# Fitting a nanobody to a HicA toxin

How can a few flexible loops grip a surface where oily side chains, polar groups and exposed backbone lie side by side? Burying the oily parts releases water, but any polar group buried with them needs a new hydrogen-bond partner. That is the problem posed by this bacterial HicA family toxin, from a type II toxin-antitoxin system.

Target sequence: MNQKTYNDVISGKSDNNINFSDFCNLIVDLGFSFKGQKGSHKSYYHNGINERMTVQNANSKAKGYQVRQLRNIINKHSL

Starting nanobody: QVQLVESGGGLVQAGGSLTLSCVASGRTDSISVTGWFRQAPGKEREFVAAIISLSGNPNYADSVKGRFTISRDDAKNTVYLQMNSLKPEETAVYYCAAQLVLDGKYGPEYFDYWGQGTQVTVSS

Predicted starting complex, target first:
Amino acid sequence: MNQKTYNDVISGKSDNNINFSDFCNLIVDLGFSFKGQKGSHKSYYHNGINERMTVQNANSKAKGYQVRQLRNIINKHSL
Amino acid sequence: QVQLVESGGGLVQAGGSLTLSCVASGRTDSISVTGWFRQAPGKEREFVAAIISLSGNPNYADSVKGRFTISRDDAKNTVYLQMNSLKPEETAVYYCAAQLVLDGKYGPEYFDYWGQGTQVTVSS
């Protein structure tokens, strides 16, 4: 599991500099299931905590606001 | 496949301390949560504590907060439960359990693998 990416998301200091593939891997490590892709958008669902993430590849990086969304989910559910 | 083996159970006086260990083997990098449950005679298995592998965040049952500490040593694939200020009613078989997918819930039905259990007896 990718503890570096987890720490980067939680810190809030790297929101515009998270690698997209690492971000998607972290989402799966946190218990989300991949639900599908539409263009540059990937959709994930976490059945146990009833949370959703839709994420976009932006030149090999995750979008900053989507990194903030994941951080909020992590904090809300103490992941 | 994951195997869990508990150790450290035994007889202790009320107010005493005991440390349980849970050693994981097999595909240990697939474990998202390691937890402890206990089952007293005639009672249902109840949640005690858990630790999330990715974050290291602990979770405790209200009845043990402040007295029990869950921790880990990743190099040894071992999770510990430090139990302080033990009470006679905490006499039970203690089980180590693991979730592969981080569920966010700690009922026994959300755990995929279980150890054999270790007996803890707290005498008056």

Every structure and binding outcome here is predicted, and none is measured. Residues are numbered sequentially along each chain, without an antibody numbering scheme. Substitutions are always in the binder, and each mutant is built on the running best and compared with it.

## The CDR2 and CDR3 contacts

In which direction does p.Leu54Met + p.Leu102Val push predicted binding? Sharply downward. In the starting design, CDR2's Leu54 rests against target Met1, Asn2, Gln3, Tyr6 and Leu30, while CDR3's Leu102 covers target Leu30 and Leu79. The mutant has no reliable docking arrangement. Both replacements are hydrophobic, so shape may matter, but their effects cannot be separated.

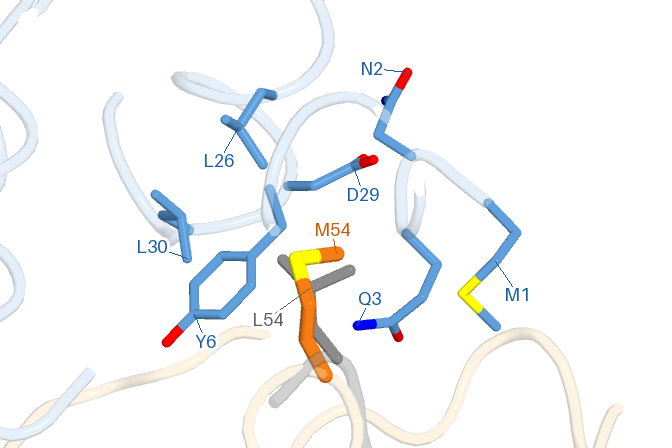
The p.Leu54Met site near target Met1, Gln3, Tyr6 and Leu30, with the old side chain gray, the new one orange and the target's residues blue. These views use one predicted model apiece and draw its polar contacts as dashes; a bond that most other predictions lack is treated as absent in the text.

Does the p.Val101Lys mutant lose predicted affinity? No, it gains affinity and becomes the running best. Valine in CDR3 lies against target Gly31. Lysine keeps that contact and hydrogen-bonds to target Ser33, probably because its long chain carries a donor farther out. Binder Asn57 also gains a bond to the target's Ser78 backbone, and binder Lys105 settles against target Gly48.

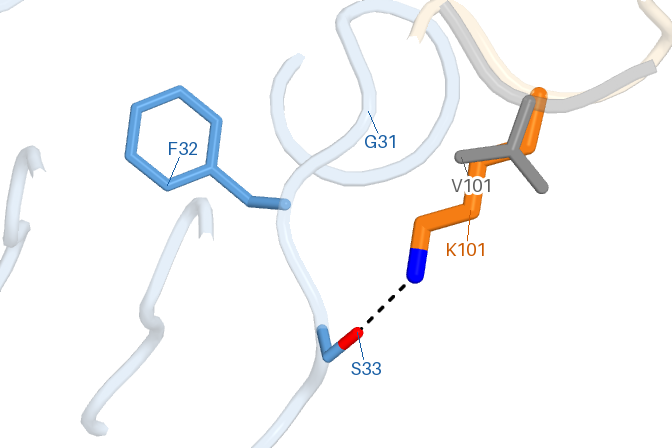
The p.Val101Lys site beside target Gly31, Phe32 and Ser33.

Does p.Asp29Glu + p.Gly104Gln hurt predicted binding? No, it helps, and both substitutions join the running best. In CDR3, Gly104 only grazes target Ile49, whereas glutamine lies against target Ile49 and Leu79 and hydrogen-bonds to the His77 backbone. In CDR1, position 29 loses its backbone bond to target Met1. Glutamine is the likelier source of the gain, though it is not tested alone.

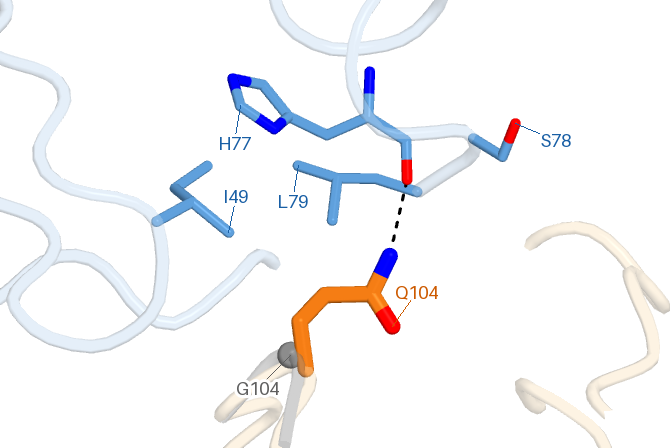
The p.Gly104Gln site among target Ile49, His77, Ser78 and Leu79.

Which way does p.Ser55Thr + p.Lys101Tyr move modelled binding? Far downward, with no dependable placement on the target. Binder Ser55 sits against target Tyr6 and hydrogen-bonds to the Leu79 backbone. Threonine's extra methyl may crowd that spot, or tyrosine may fail to reproduce lysine's bond to target Ser33.

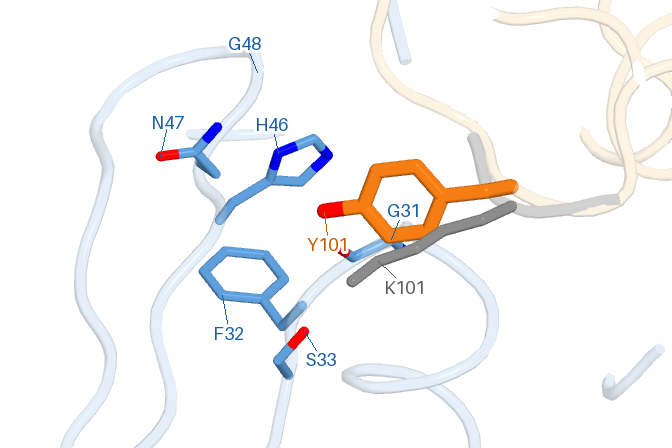
The p.Lys101Tyr site overlaid on the earlier pose, near target Gly31, Ser33 and His46.

Does p.Leu54Phe + p.Ser55Arg cost predicted affinity? Yes, a great deal, and the pose becomes uncertain. These neighbors both contact target Tyr6, and enlarging them together plausibly overfills the space around it.

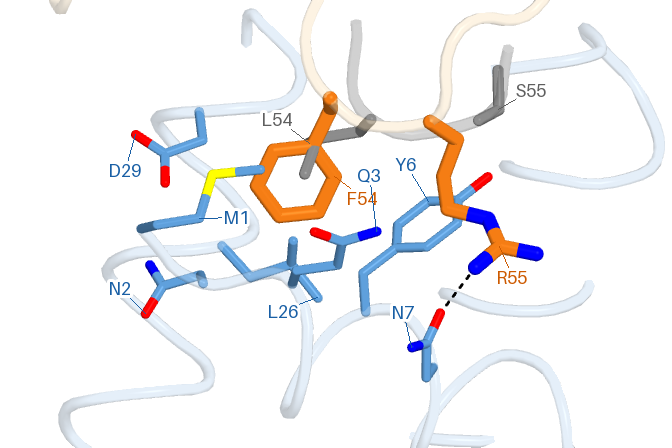
The p.Leu54Phe + p.Ser55Arg sites near target Met1, Gln3 and Tyr6.

## CDR1 and the neighboring loops

Does p.Ser32Arg + p.Leu102Phe harm computed binding? Yes, severely. Ser32 in CDR1 only brushes target Met1 and Asp29, while arginine forms a salt bridge and a hydrogen bond with that aspartate. Phe102 keeps leucine's backbone bond to target His46 and lies against target Leu30 and Leu79. Binder Ser53 gains contact with target Met1, and Lys101 loses target Gly31. These mostly attractive changes do not explain the drop.

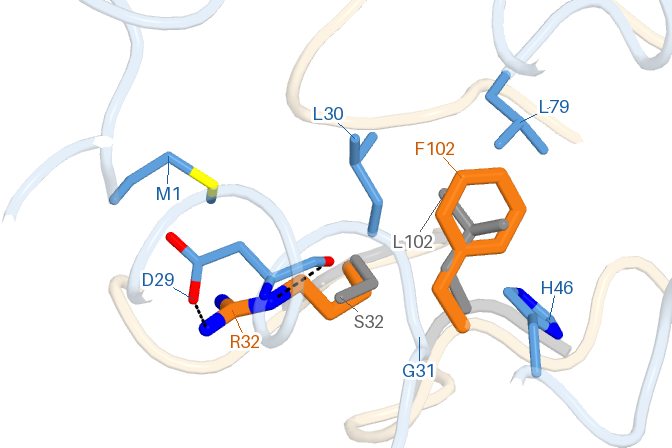
The p.Ser32Arg + p.Leu102Phe sites near target Asp29, Leu30, His46 and Leu79.

Where does p.Ser32Asn + p.Asp103Gly take predicted binding? Steeply down. Asn32 adds a hydrogen bond to the target's Asp29 backbone, but Gly103 gives up aspartate's faint contacts with target His46, Gly48 and Ile49. So small a loss hardly accounts for the result, although glycine may also loosen CDR3.

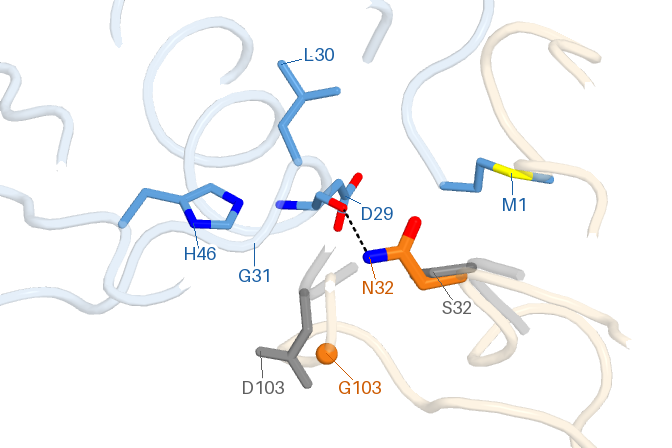
The p.Ser32Asn + p.Asp103Gly sites near target Met1, Asp29 and His46.

## CDR2 and the target's two termini

Does the p.Ser53Arg + p.Asn57Gly mutant lose modelled affinity? Yes, heavily, and it finds no convincing pose. Glycine removes the amide through which binder Asn57 can bond to the target's Ser78 backbone. Arginine adds bulk where Ser53 merely skims target Gln3. Either could be responsible.

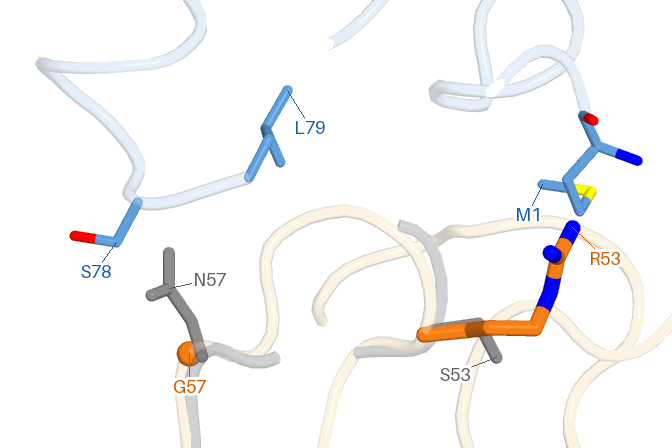
The p.Ser53Arg + p.Asn57Gly sites overlaid on the earlier pose, near target Met1, Ser78 and Leu79.

Does p.Leu54Ile hurt predicted binding? Yes, plainly. Isoleucine keeps the backbone bond to target Gln3 and the contacts with Met1 and Tyr6, but no longer nestles against Gln3 or Leu30. The two residues are isomers, so leucine's branch, one carbon farther from the backbone, appears to fit this patch better.

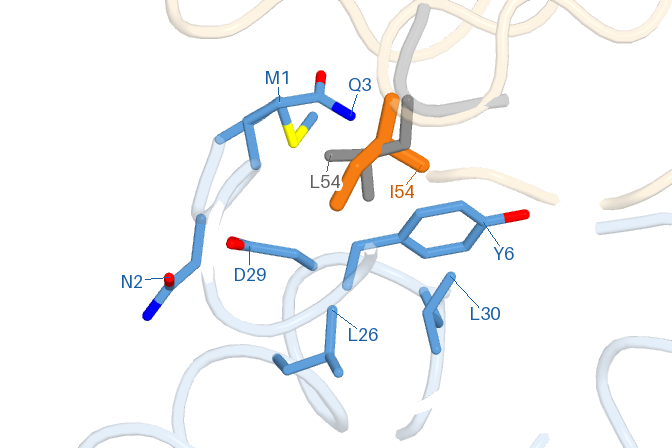
The p.Leu54Ile site among target Met1, Gln3, Tyr6 and Leu30.

In which direction does p.Leu54Phe + p.Ser55Ala shift computed binding? Far downward, without a trustworthy pose. Pairing phenylalanine with a small neighbor does not rescue it. The ring may fit poorly, but alanine also lacks serine's hydroxyl, a likely partner for the target's Leu79 backbone.

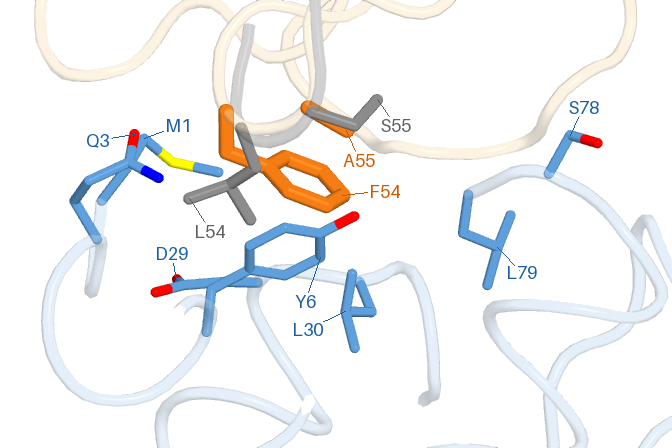
The p.Leu54Phe + p.Ser55Ala sites overlaid on the earlier pose, near target Tyr6, Leu30 and Leu79.

Does p.Asn57Ile + p.Leu102Arg give up predicted affinity? Yes, by a wide margin, and its docking is uncertain. Isoleucine's side chain cannot hydrogen-bond to target Ser78, and arginine brings a charge close to oily target Leu30 and Leu79. Both are plausible penalties.

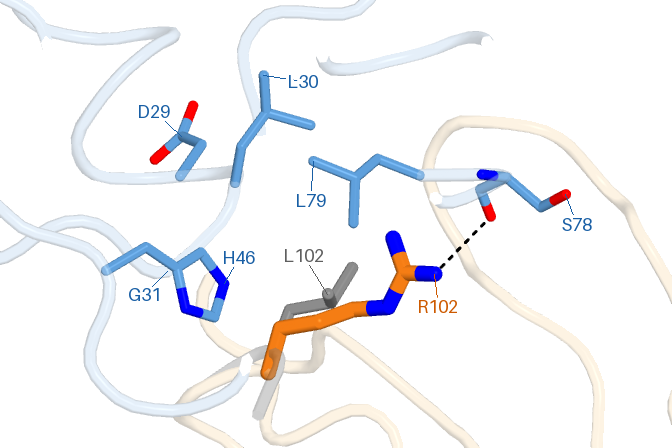
The p.Leu102Arg site near target Leu30, His46 and Leu79.

Does p.Ser55Arg alone damage modelled binding? Yes, badly. Arginine lies against target Ser78 and Leu79, abandoning serine's Tyr6 contact and Leu79 hydrogen bond. Binder Ile52 loses target Leu79, and Asn57 loses its bond to target Ser78. New bonds from binder Glu29 to target Met1 and Gln104 to target Ser78 do not compensate. The long side chain seems to unseat CDR2.

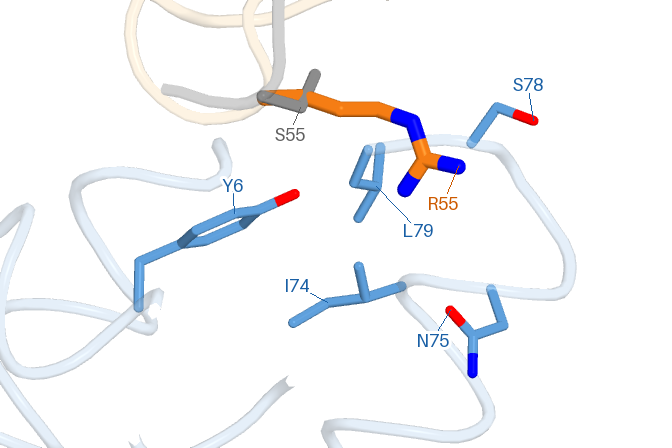
The p.Ser55Arg site near target Tyr6, Ser78 and Leu79.

Which way does p.Ile52Tyr + p.Leu54Asn send predicted binding? Sharply down, leaving no credible pose. Binder Ile52 leans on target Leu79, so this pair replaces two aliphatic contacts at once. Tyrosine may be too bulky, or asparagine too polar for the patch around target Leu30.

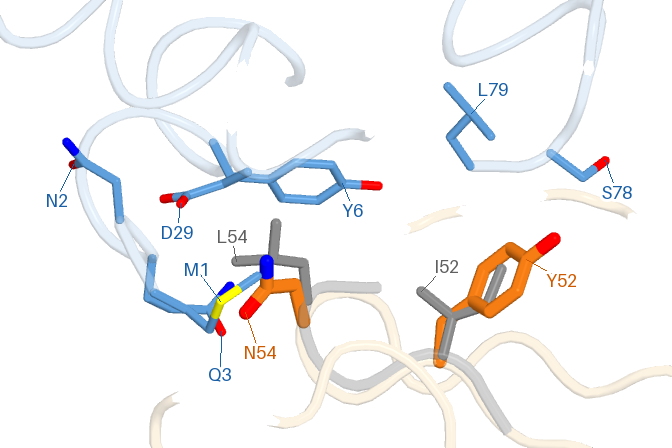
The p.Ile52Tyr + p.Leu54Asn sites overlaid on the earlier pose, near target Met1, Tyr6 and Leu79.

Does the p.Leu54Tyr + p.Gln104Tyr mutant lose computed affinity? Yes, a large amount. Tyr54 keeps leucine's contacts, reaches target Asn2, Leu26 and Asp29, and adds hydrogen bonds to Asn2 and Asp29. Tyr104 retains glutamine's partners, while binder Ser55 loses target Tyr6. That one loss does not clearly explain the fall, and a broader footprint evidently need not be a better one.

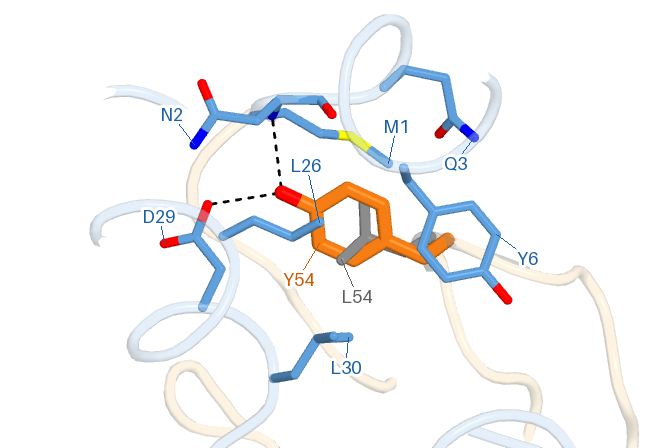
The p.Leu54Tyr site among target Asn2, Tyr6, Leu26 and Asp29.

Does p.Ser55Leu + p.Asn57Ser hurt predicted binding? Yes, greatly, and no reliable pose emerges. Both original residues hydrogen-bond to backbone at the target's C-terminus. Leucine has no polar side-chain group, and serine may be too short to stand in for asparagine.

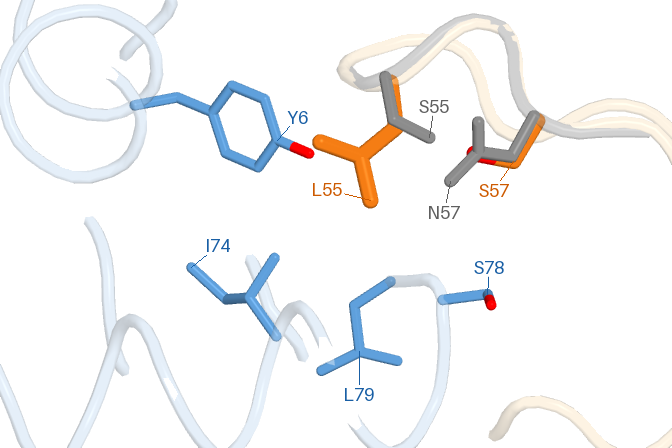
The p.Ser55Leu + p.Asn57Ser sites overlaid on the earlier pose, near target Tyr6, Ser78 and Leu79.

In which direction does p.Leu54Gln push modelled binding? Far downward, and this substitution alone leaves the pose in doubt. An amide probably sheds water at too high a cost where leucine meets target Met1, Tyr6 and Leu30.

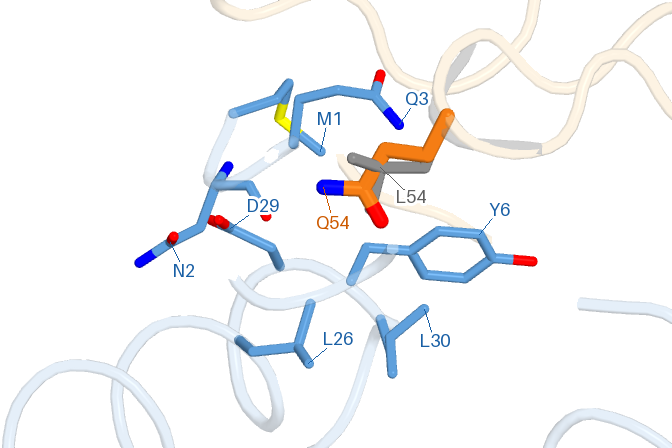
The p.Leu54Gln site overlaid on the earlier pose, among target Met1, Tyr6 and Leu30.

## The rim of the interface

Does p.Ser32Tyr + p.Asp103Pro sacrifice predicted affinity? Yes, substantially, with no settled pose. Both original residues make only glancing contacts, so lost interactions explain little. Tyrosine may crowd target Met1 and Asp29, or proline may bend CDR3 next to Leu102's backbone bond with target His46.

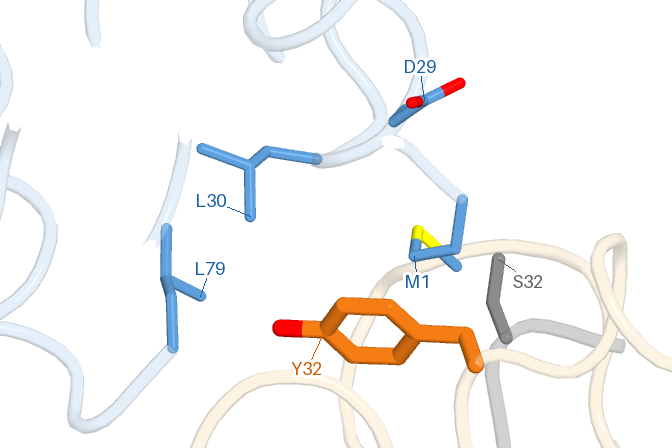
The p.Ser32Tyr site near target Met1, Asp29 and Leu30.

Does p.Asp103Tyr + p.Lys105Arg hurt computed binding? No, it helps, and both substitutions are kept. Like aspartate, Tyr103 only brushes target His46 and Gly48, and Arg105 rests on target Gly48 as lysine does. No new contact explains the gain, and neither substitution can claim it alone.

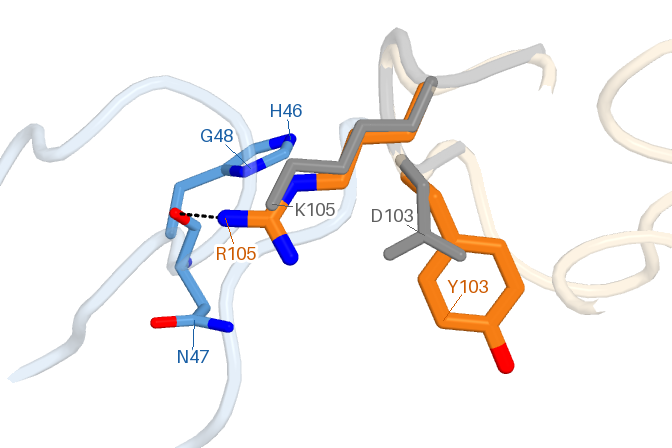
The p.Asp103Tyr + p.Lys105Arg sites beside target His46, Asn47 and Gly48.

## What the target asks of a binder

The best design overall carries p.Asp29Glu + p.Val101Lys + p.Asp103Tyr + p.Gly104Gln + p.Lys105Arg. It is predicted to bind far better than the start, with a confidently modelled interface.

Final sequence: QVQLVESGGGLVQAGGSLTLSCVASGRTESISVTGWFRQAPGKEREFVAAIISLSGNPNYADSVKGRFTISRDDAKNTVYLQMNSLKPEETAVYYCAAQLKLYQRYGPEYFDYWGQGTQVTVSS

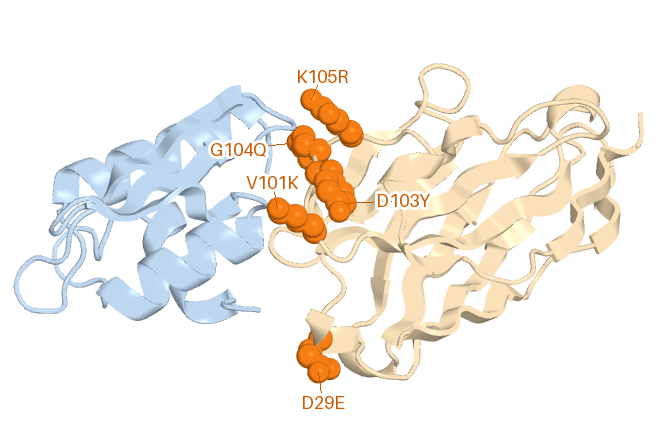
The whole final complex, with the target pale blue, the binder pale orange and side chains that differ from the start as orange spheres.

The predictions favor leaving CDR2 intact. That means leucine at binder position 54 for target Met1, Gln3, Tyr6 and Leu30, and aliphatic Ile52 for target Leu79. Small, polar Ser55 and the amide of Asn57 suit the backbone at the target's C-terminus.

In CDR3, they favor Leu102 against target Leu30 and Leu79, with its backbone bonded to target His46. Long side chains with polar tips flank it: Lys101 reaches target Ser33, and Gln104 reaches the target's His77 backbone. Tyr103 and Arg105 are favored as a pair at the rim.

The clearest things to avoid are isoleucine or glutamine at position 54 and arginine at 55. Paired substitutions also counsel caution with rings at 54, replacements at 57 and 102, and larger residues at 32, even when the model draws extra contacts.